Fitting an antibody to a HicB antitoxin

How can one binding surface accommodate both oily side chains, which favor burial, and charged ones, which need water or a polar partner? This site on a HicB family antitoxin, from a type II toxin-antitoxin system, poses that problem by mixing tyrosines, leucines and prolines with acidic and basic residues. All structures and outcomes described here are computed predictions, and none comes from an experiment.

Target sequence, possibly a single domain of the protein: MRKLTCYAWGRPGDWEAICVDYDLPAQGETLDEVRRELADAVDTYLEYVADLPASERQAFLNRKAPLSLRLRLSLESKASQVLTALRLTSDRGGLARARFVVTPTA

Starting antibody variable domains: VH: QVQLKQSGPGLVAPSQSLSITCTVSGFSLKYVEVSWVRQPPGKGLEWLGVIYPGGSALYNSALKSRLTISKDNSKSQVFLKMNSLQSEDTARYYCASSEGFGTEFAYWGQGTSVTVSA VL: DVLMTQSPLSLPVSLGDQASISCRSSQSSLFGDLSNYLEWYLQKPGQSPKLLIYKVSNRASGVPNRFSGSGSGTDFTLKISRVEAEDLGVYYCFQRLVVRYTFGGGTKLEIK

Co-folded model of the target and the binder:
């Protein structure tokens, strides 16, 4: 099972996330909630794909978020890491960001 | 064959709640996303929210505080509840399903006409 | 927040004409590729919407080949090579960007 790249962002009570390897989004009230919602969505997605005829599976296994979105999220994540490391976080005001990995249980 | 059948109220008093049921047949609700979309008379389509196979939901941010989408997989039913209705909520309300994790609105219900009047 | 702008709002045609409907996303990107999420729907009078085109250019099952979709970046077009009476109605583009699900305002295709 491959490790899947995910991003989350938000403020208390209002979090959004995406798994870019399968283009699966989630909303939640906390970072922990949206991470759990994404992990569940990934597991359910892969159960669906496993039930497809073998000839159809590859299209779903290769269903990535658009390249421009993947690049934007990667750059924003790196910028946030750099600003935090340099203690230049005032422009990030109430918007937190996270990059994380999901490993499917199936 | 895939069908989405909606049960519908009709007339709703202002400040009351709307409840609509969408019954799905021809596929397993376990593996599809179901959205709710509304259309005011003579106007365009407005997405309200979606429920995922696992039971979590996304909502239109402008309406999130008034909406709840839930489902019962054993009855193949998806539910829309909307609170605090006003006259601008008068619309035809649709449920629509994905084709698994395919296109977002592959199959549509017949719609439920909802009128909010005193 | 993403806006989907359709033009024209109304498109009067004669049967057999070519028709072209535009959809523009307010979301701009240096790399310009939101195309995997762009869909087109037709709503005939008194009916529910029906899917025509997904992923910019793929026709849904049963959709005649006189319908074609194209575009990239933020600009997308639906073309009808020869309009038939069954093609009349309101056309909507649709785009999903992460958690944002947005329809265009609609384009009414009608007889002049």

Numbering runs sequentially along each chain, without a standard antibody scheme. Binder residues are marked heavy or light, and residues with no chain name belong to the target.

1. What happens with heavy Ser56 to Asn together with light Ser29 to Asp? The heavy serine, in CDR-H2, has no lasting contact, and the light one, in CDR-L1, grazes Arg72. The pair is predicted to be beneficial and becomes the running best. Heavy Asn56 brushes Pro25, Glu37 and Ala41, while light Asp29 hydrogen-bonds to Ser68. Slightly longer polar groups may reach the target more easily, but neither edit can be credited alone.

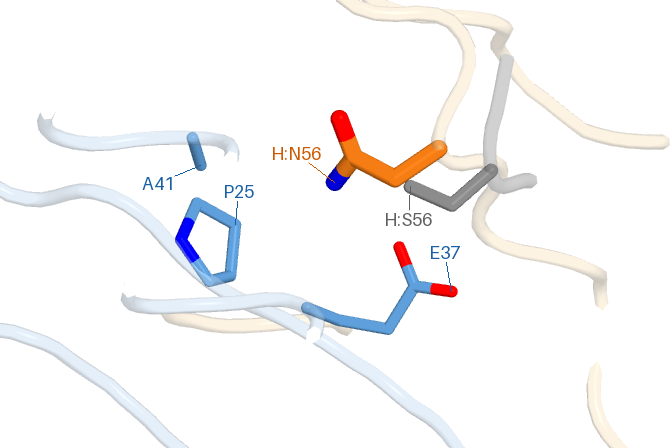
Heavy Ser56 to Asn, with the old side chain gray, the new one orange, and target Pro25, Glu37 and Ala41 blue. The close-ups each come from a single predicted structure, whose polar contacts are dashed; only those that persist from model to model count as bonds in the text.

2. How does light Val98 to Lys fare? This CDR-L3 valine rests against Trp9, Ile18 and Leu69. The edit is predicted to be deleterious and is dropped. The lysine only skims Trp9 and Glu16, and the binder shifts. A compact hydrocarbon probably suits this nonpolar patch better than a long, charged chain, even with a glutamate nearby.

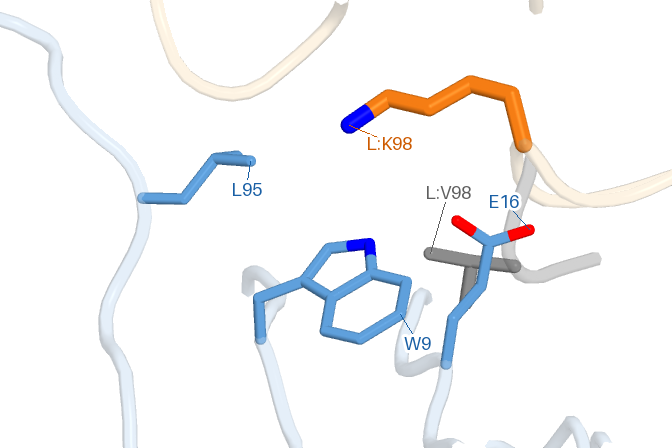
Light Val98 to Lys near target Trp9, Glu16 and Leu95, with the old binder overlaid on the new pose.

3. What follows from heavy Asn56 to Tyr with light Val99 to Ala? The asparagine lightly contacts Pro25, Glu37 and Ala41, and the CDR-L3 valine lies against Glu16 and Gln27. Predicted to be deleterious, this variant is set aside. The binder docks differently, with the tyrosine against Gly28, Glu33 and Glu37 and a backbone hydrogen bond joining the alanine to Glu16. Added bulk at one position or lost bulk at the other could be responsible.

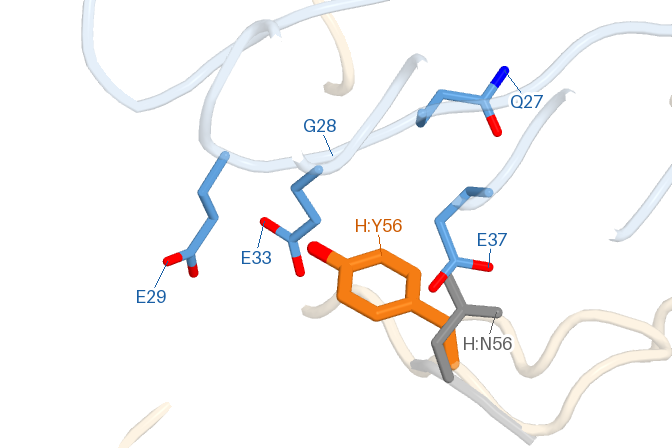
Heavy Asn56 to Tyr, overlaid in the new pose, near target Gly28, Glu33 and Glu37.

4. What does heavy Phe101 to Tyr do? In the running best, this CDR-H3 ring leans on Tyr45 and Tyr48. The added hydroxyl is predicted to be beneficial, and the edit is carried forward. The tyrosine keeps those partners and also reaches Leu24, while light Leu34 settles against Pro66. It probably helps by preserving aromatic packing and extending it a little.

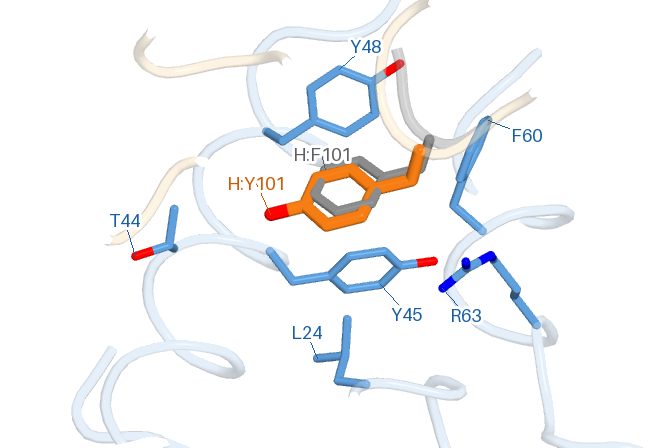
Heavy Phe101 to Tyr among target Leu24, Tyr45, Tyr48 and their neighbors.

5. How does the interface respond to light Asp33 to Ile? This CDR-L1 aspartate sits against Pro66 and Leu67 and hydrogen-bonds to the Leu67 backbone. The edit is predicted to be strongly deleterious, so the aspartate stays. Isoleucine merely grazes Arg72 as the binder moves. Heavy Lys30 picks up Tyr48, but heavy Tyr31 trades Tyr48 and Asp51 for Leu52, and heavy Tyr101 leaves Leu24. The lost hydrogen bond, which a hydrocarbon side chain cannot supply, may have helped align the binder.

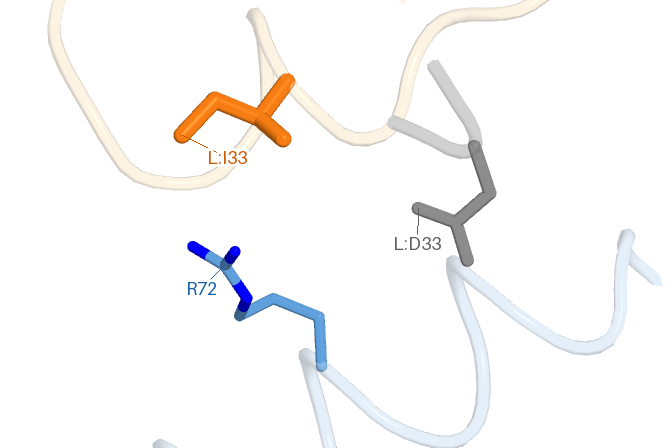
Light Asp33 to Ile, overlaid in the new pose, beside target Arg72.

6. What comes of heavy Tyr101 to Asp plus light Leu34 to Gln? The tyrosine contacts Leu24, Tyr45 and Tyr48, and the CDR-L1 leucine covers Pro66. Together the edits are predicted to be strongly deleterious, and neither is kept. Both new residues lack steady contact, although light Phe31 gains Leu75. Polar replacements probably give up useful nonpolar burial, with each edit's share unknown.

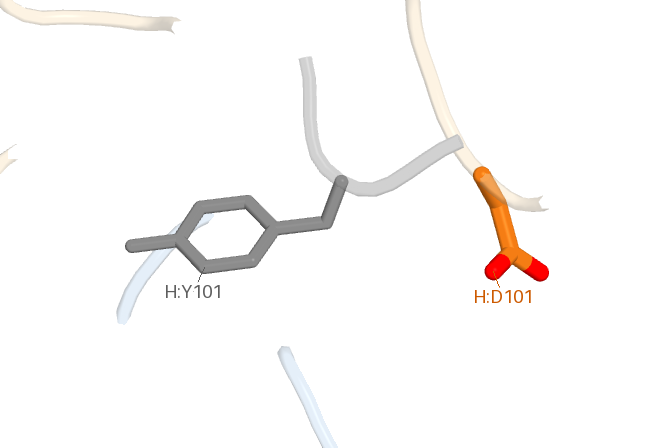
Heavy Tyr101 to Asp, overlaid in the new pose, with no target residue close enough to draw.

7. What is the effect of heavy Leu58 to Phe? This CDR-H2 leucine lies along Pro25, Ala26 and Gln27 on a target strand. The larger residue is predicted to be strongly deleterious and is rejected. It retains those neighbors and adds Glu16, while heavy Lys64 gains Gln27 and light Val99 gains Trp9. The contacts do not explain the setback, a reminder that touching more of the target need not improve a design.

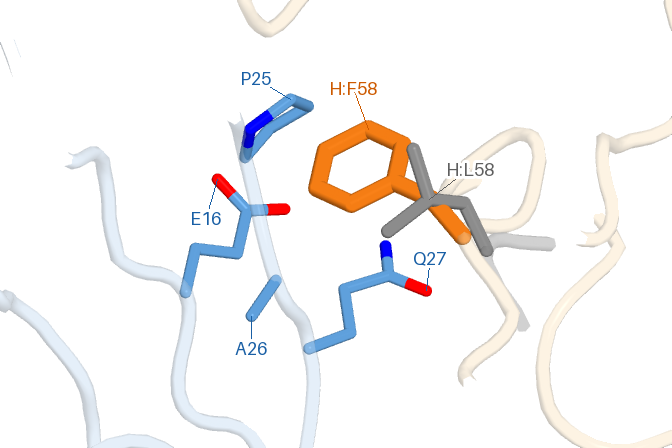
Heavy Leu58 to Phe beside target Glu16, Pro25, Ala26 and Gln27.

8. Where does light Phe31 to Trp lead? The CDR-L1 phenylalanine meets Leu67, Ser68 and Leu71. This exchange is predicted to be neutral, leaving the running best unchanged. Of those partners, tryptophan holds only Ser68, which suggests that the other contacts are either dispensable or offset by the broader ring.

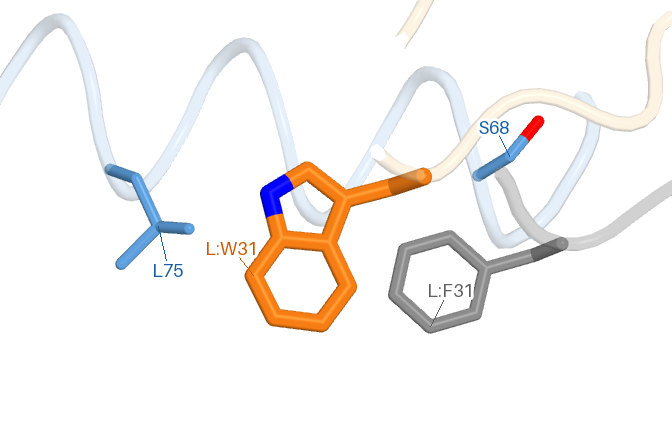
Light Phe31 to Trp, overlaid in the new pose, near target Ser68 and Leu75.

9. What happens with light Leu97 to Ala? This CDR-L3 leucine presses against Leu69. Shortening it is predicted to be strongly deleterious, and the leucine stays. Alanine makes no lasting contact and the binder slips, separating heavy Lys64 from its salt-bridge partner Asp14, heavy Tyr101 from Tyr48, and light Phe31 from Ser68. A modest hydrophobic contact may thus brace distant parts of the interface.

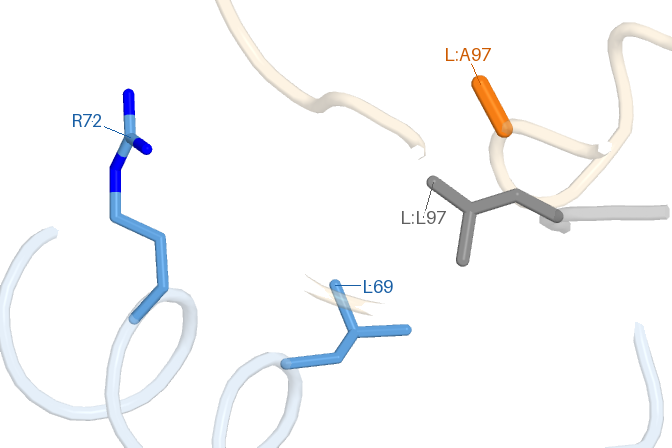
Light Leu97 to Ala near target Leu69 and Arg72.

10. How do light Phe31 to His and light Tyr37 to Val fare together? Within CDR-L1, the phenylalanine touches Leu67, Ser68 and Leu71, while the tyrosine rests on Pro66 and Asp23 and hydrogen-bonds to the latter. The variant is predicted to be strongly deleterious and is discarded. In a different docking arrangement, histidine skims Glu76 and Arg97, and valine has no steady partner. Losing the tyrosine's reach and hydroxyl is a plausible cause, but the more polar histidine may also contribute.

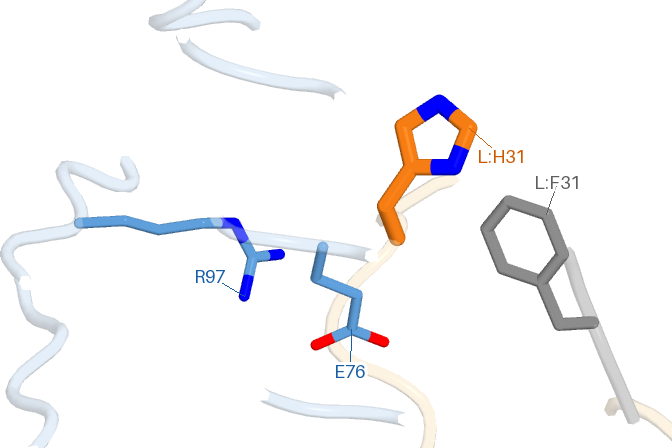
Light Phe31 to His, overlaid in the new pose, near target Glu76 and Arg97.

11. What results from heavy Tyr101 to Arg with light Asp33 to Glu? The tyrosine nestles against Leu24, Tyr45 and Tyr48, and the aspartate contacts Pro66 and hydrogen-bonds to the Leu67 backbone. The running best stands, as the pair is predicted to be deleterious. In a shifted pose, arginine meets Pro66 and forms a salt bridge with Asp23, while glutamate pairs with Arg72. However, light Tyr37 and light Arg96 lose their bonds to Asp23, and light Leu34 leaves Pro66. The new charge pairs apparently fail to repay what they displace.

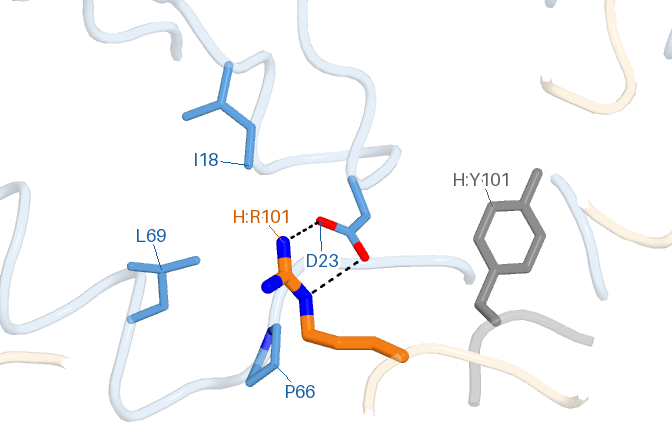
Heavy Tyr101 to Arg, overlaid in the new pose, near target Ile18, Asp23, Pro66 and Leu69.

12. What does heavy Tyr31 to Arg do? This CDR-H1 tyrosine lies against Tyr48 and hydrogen-bonds to Asp51. Arginine is predicted to be beneficial and joins the running best. It maintains the Tyr48 contact and forms a salt bridge with Asp51. The likely advantage is that its long side chain still provides packing while its positive tip complements the acid.

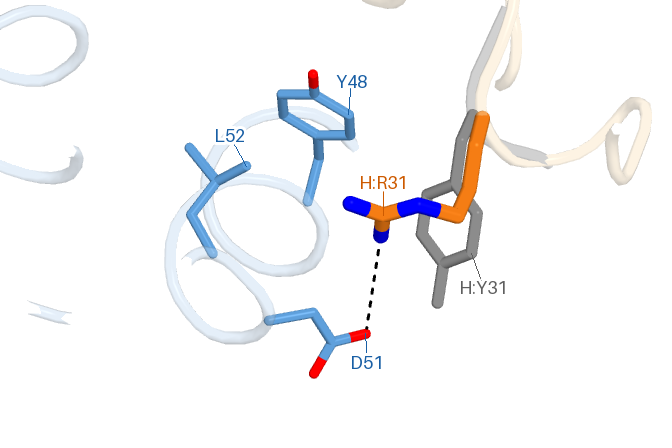
Heavy Tyr31 to Arg beside target Tyr48, Asp51 and Leu52.

13. How does heavy Leu58 to Ile turn out? The leucine spans Pro25, Ala26 and Gln27. Its isomer is predicted to be strongly deleterious and is not adopted. The local partners remain, but the binder shifts: heavy Arg31 swaps Asp51 for Glu56, heavy Lys30 gains Tyr48, heavy Lys64 loses Asp14, and heavy Tyr101 loses Leu24. Since phenylalanine also fares poorly here, leucine's particular shape may matter more than hydrophobicity alone.

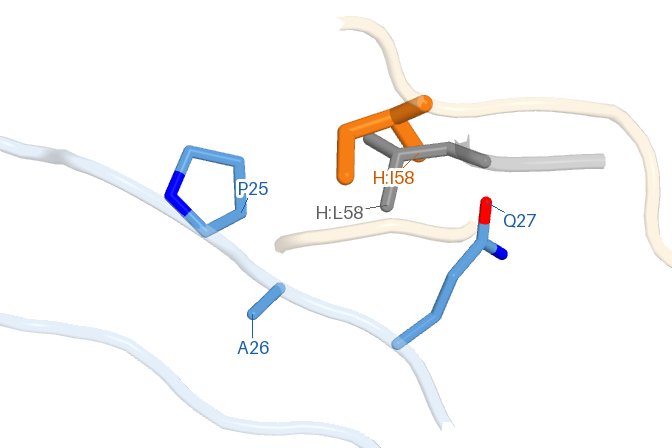
Heavy Leu58 to Ile against target Pro25, Ala26 and Gln27.

14. What follows from light Leu30 to Phe? This CDR-L1 leucine has no persistent partner on the target. The edit is predicted to be neutral and is not carried forward. Phenylalanine finds no steady contact either, so its extra nonpolar surface probably adds little to the interface.

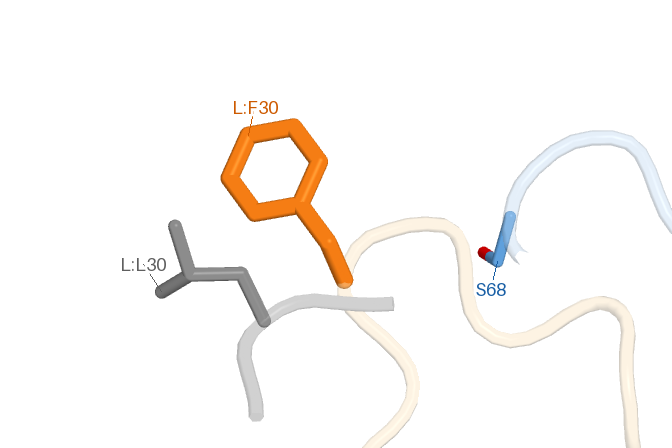
Light Leu30 to Phe, overlaid in the new pose, near target Ser68.

15. What is the effect of heavy Lys30 to Ser? In the running best, this CDR-H1 lysine makes no sustained target contact. Removing its charge is predicted to be neutral, and the lysine is retained. Serine is equally unengaged, suggesting that this position contributes little in the current pose.

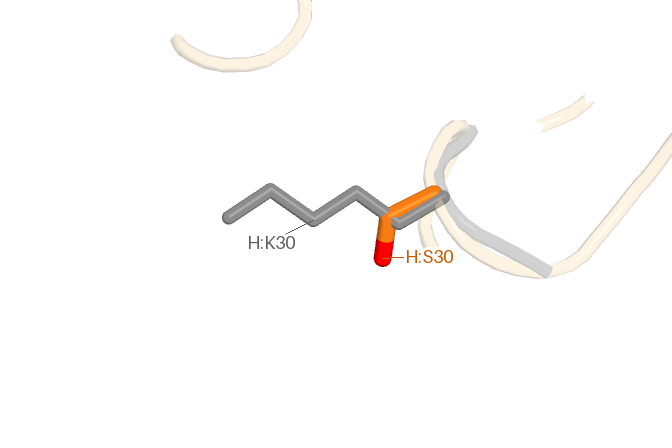
Heavy Lys30 to Ser, with no target residue close enough to draw.

16. How does the design respond to heavy Tyr101 to Gly? The ring sits against Leu24, Tyr45 and Tyr48. Its removal is predicted to be strongly deleterious, so tyrosine remains. Glycine makes backbone hydrogen bonds with Tyr48 and Arg63, and light Arg96 no longer lies near the like-charged Arg63, but heavy Arg31 loses its bridge to Asp51. Those gains seem unable to replace the ring's packing and the salt bridge.

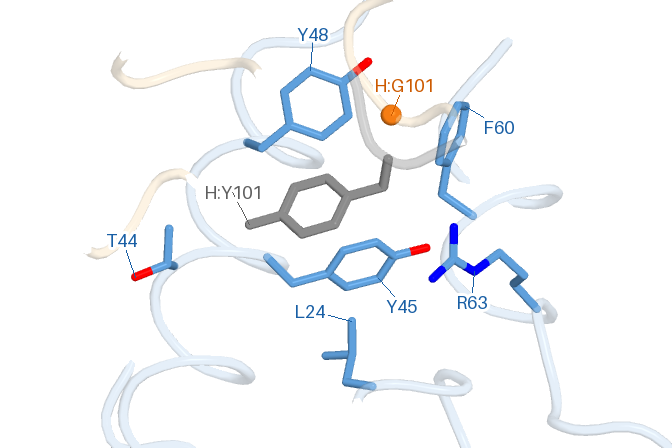
Heavy Tyr101 to Gly among target Leu24, Tyr45, Tyr48 and Arg63.

17. What comes of heavy Leu58 to Ile combined with light Val99 to Thr? The leucine covers Pro25, Ala26 and Gln27, and the valine touches Glu16. Predicted to be deleterious, the combination is dropped. Isoleucine keeps the same neighbors, while threonine contacts Glu16 and Gln27 and hydrogen-bonds to Glu16. The setback is smaller than with isoleucine alone, so the hydroxyl may partly compensate, although threonine is untested by itself.

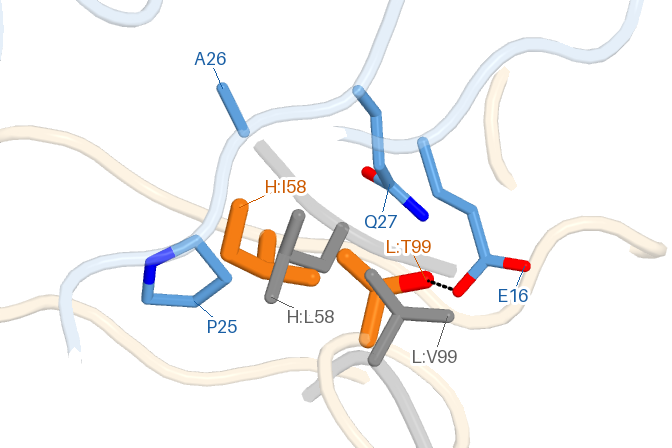
Light Val99 to Thr and heavy Leu58 to Ile beside target Glu16, Pro25, Ala26 and Gln27.

18. What happens with heavy Gly100 to Asp? This CDR-H3 glycine just brushes Tyr48. The edit is predicted to be strongly deleterious and is rejected. Aspartate finds no steady partner, heavy Tyr101 exchanges Leu24 and Tyr45 for a hydrogen bond to Asp23, and heavy Arg31 loses Asp51. Glycine's small size or backbone freedom may be what lets the neighboring ring sit well.

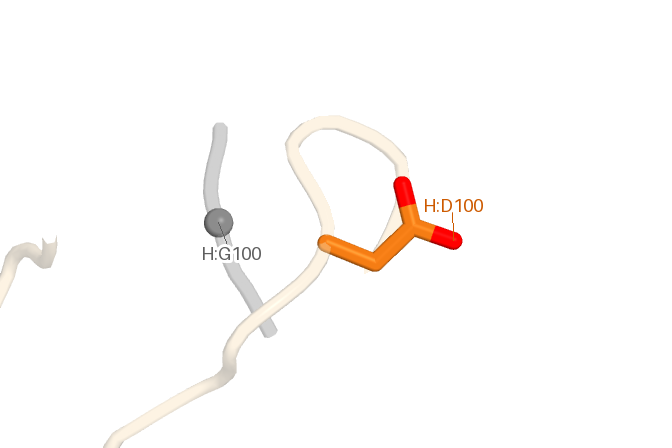
Heavy Gly100 to Asp, overlaid in the new pose, with no target residue close enough to draw.

The overall best design comes from variant 12 and carries heavy Tyr31 to Arg, heavy Ser56 to Asn, heavy Phe101 to Tyr and light Ser29 to Asp. It is predicted to be far better than the start, and its interface is modelled with confidence.

Its sequence: VH: QVQLKQSGPGLVAPSQSLSITCTVSGFSLKRVEVSWVRQPPGKGLEWLGVIYPGGNALYNSALKSRLTISKDNSKSQVFLKMNSLQSEDTARYYCASSEGYGTEFAYWGQGTSVTVSA VL: DVLMTQSPLSLPVSLGDQASISCRSSQSDLFGDLSNYLEWYLQKPGQSPKLLIYKVSNRASGVPNRFSGSGSGTDFTLKISRVEAEDLGVYYCFQRLVVRYTFGGGTKLEIK

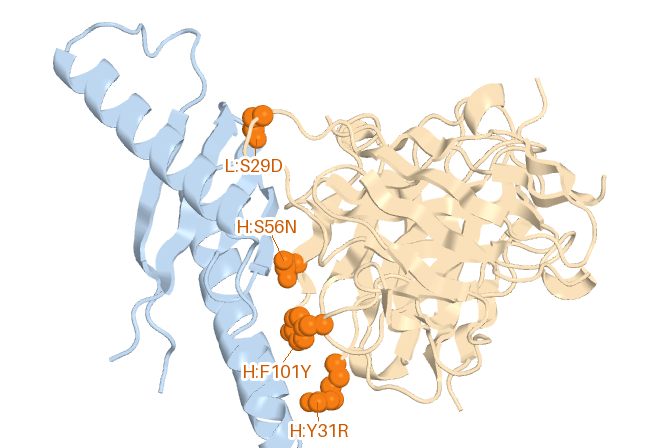
The whole final complex, with the target pale blue, the binder pale orange, and side chains that differ from the start as orange spheres.

What does this target want from a binder? On the heavy chain, the predictions favor an aromatic ring at position 101, preferably tyrosine, against Leu24, Tyr45 and Tyr48, with heavy Gly100 beside it. They also favor heavy Leu58 along Pro25 to Gln27, and heavy Arg31, which combines packing against Tyr48 with a salt bridge to Asp51.

On the light chain, they favor nonpolar side chains at positions 97 and 98, facing the patch formed by Trp9, Ile18 and Leu69, and a hydrogen-bond acceptor such as light Asp33 at the Leu67 backbone. In the model, further target acids have partners: heavy Lys64 meets Asp14, light Arg100 meets Glu16, and light Arg96 and light Tyr37 meet Asp23, though no variant isolates these roles. Heavy Asn56 and light Asp29 are favored as a pair, while heavy position 30 and light positions 30 and 31 tolerate the single edits tried.

The predictions argue against putting charges on the nonpolar patches, stripping the side chains at heavy 101 or light 97, and treating similar hydrophobic residues as interchangeable at heavy 58. They favor a new polar contact most when the surrounding packing stays in place.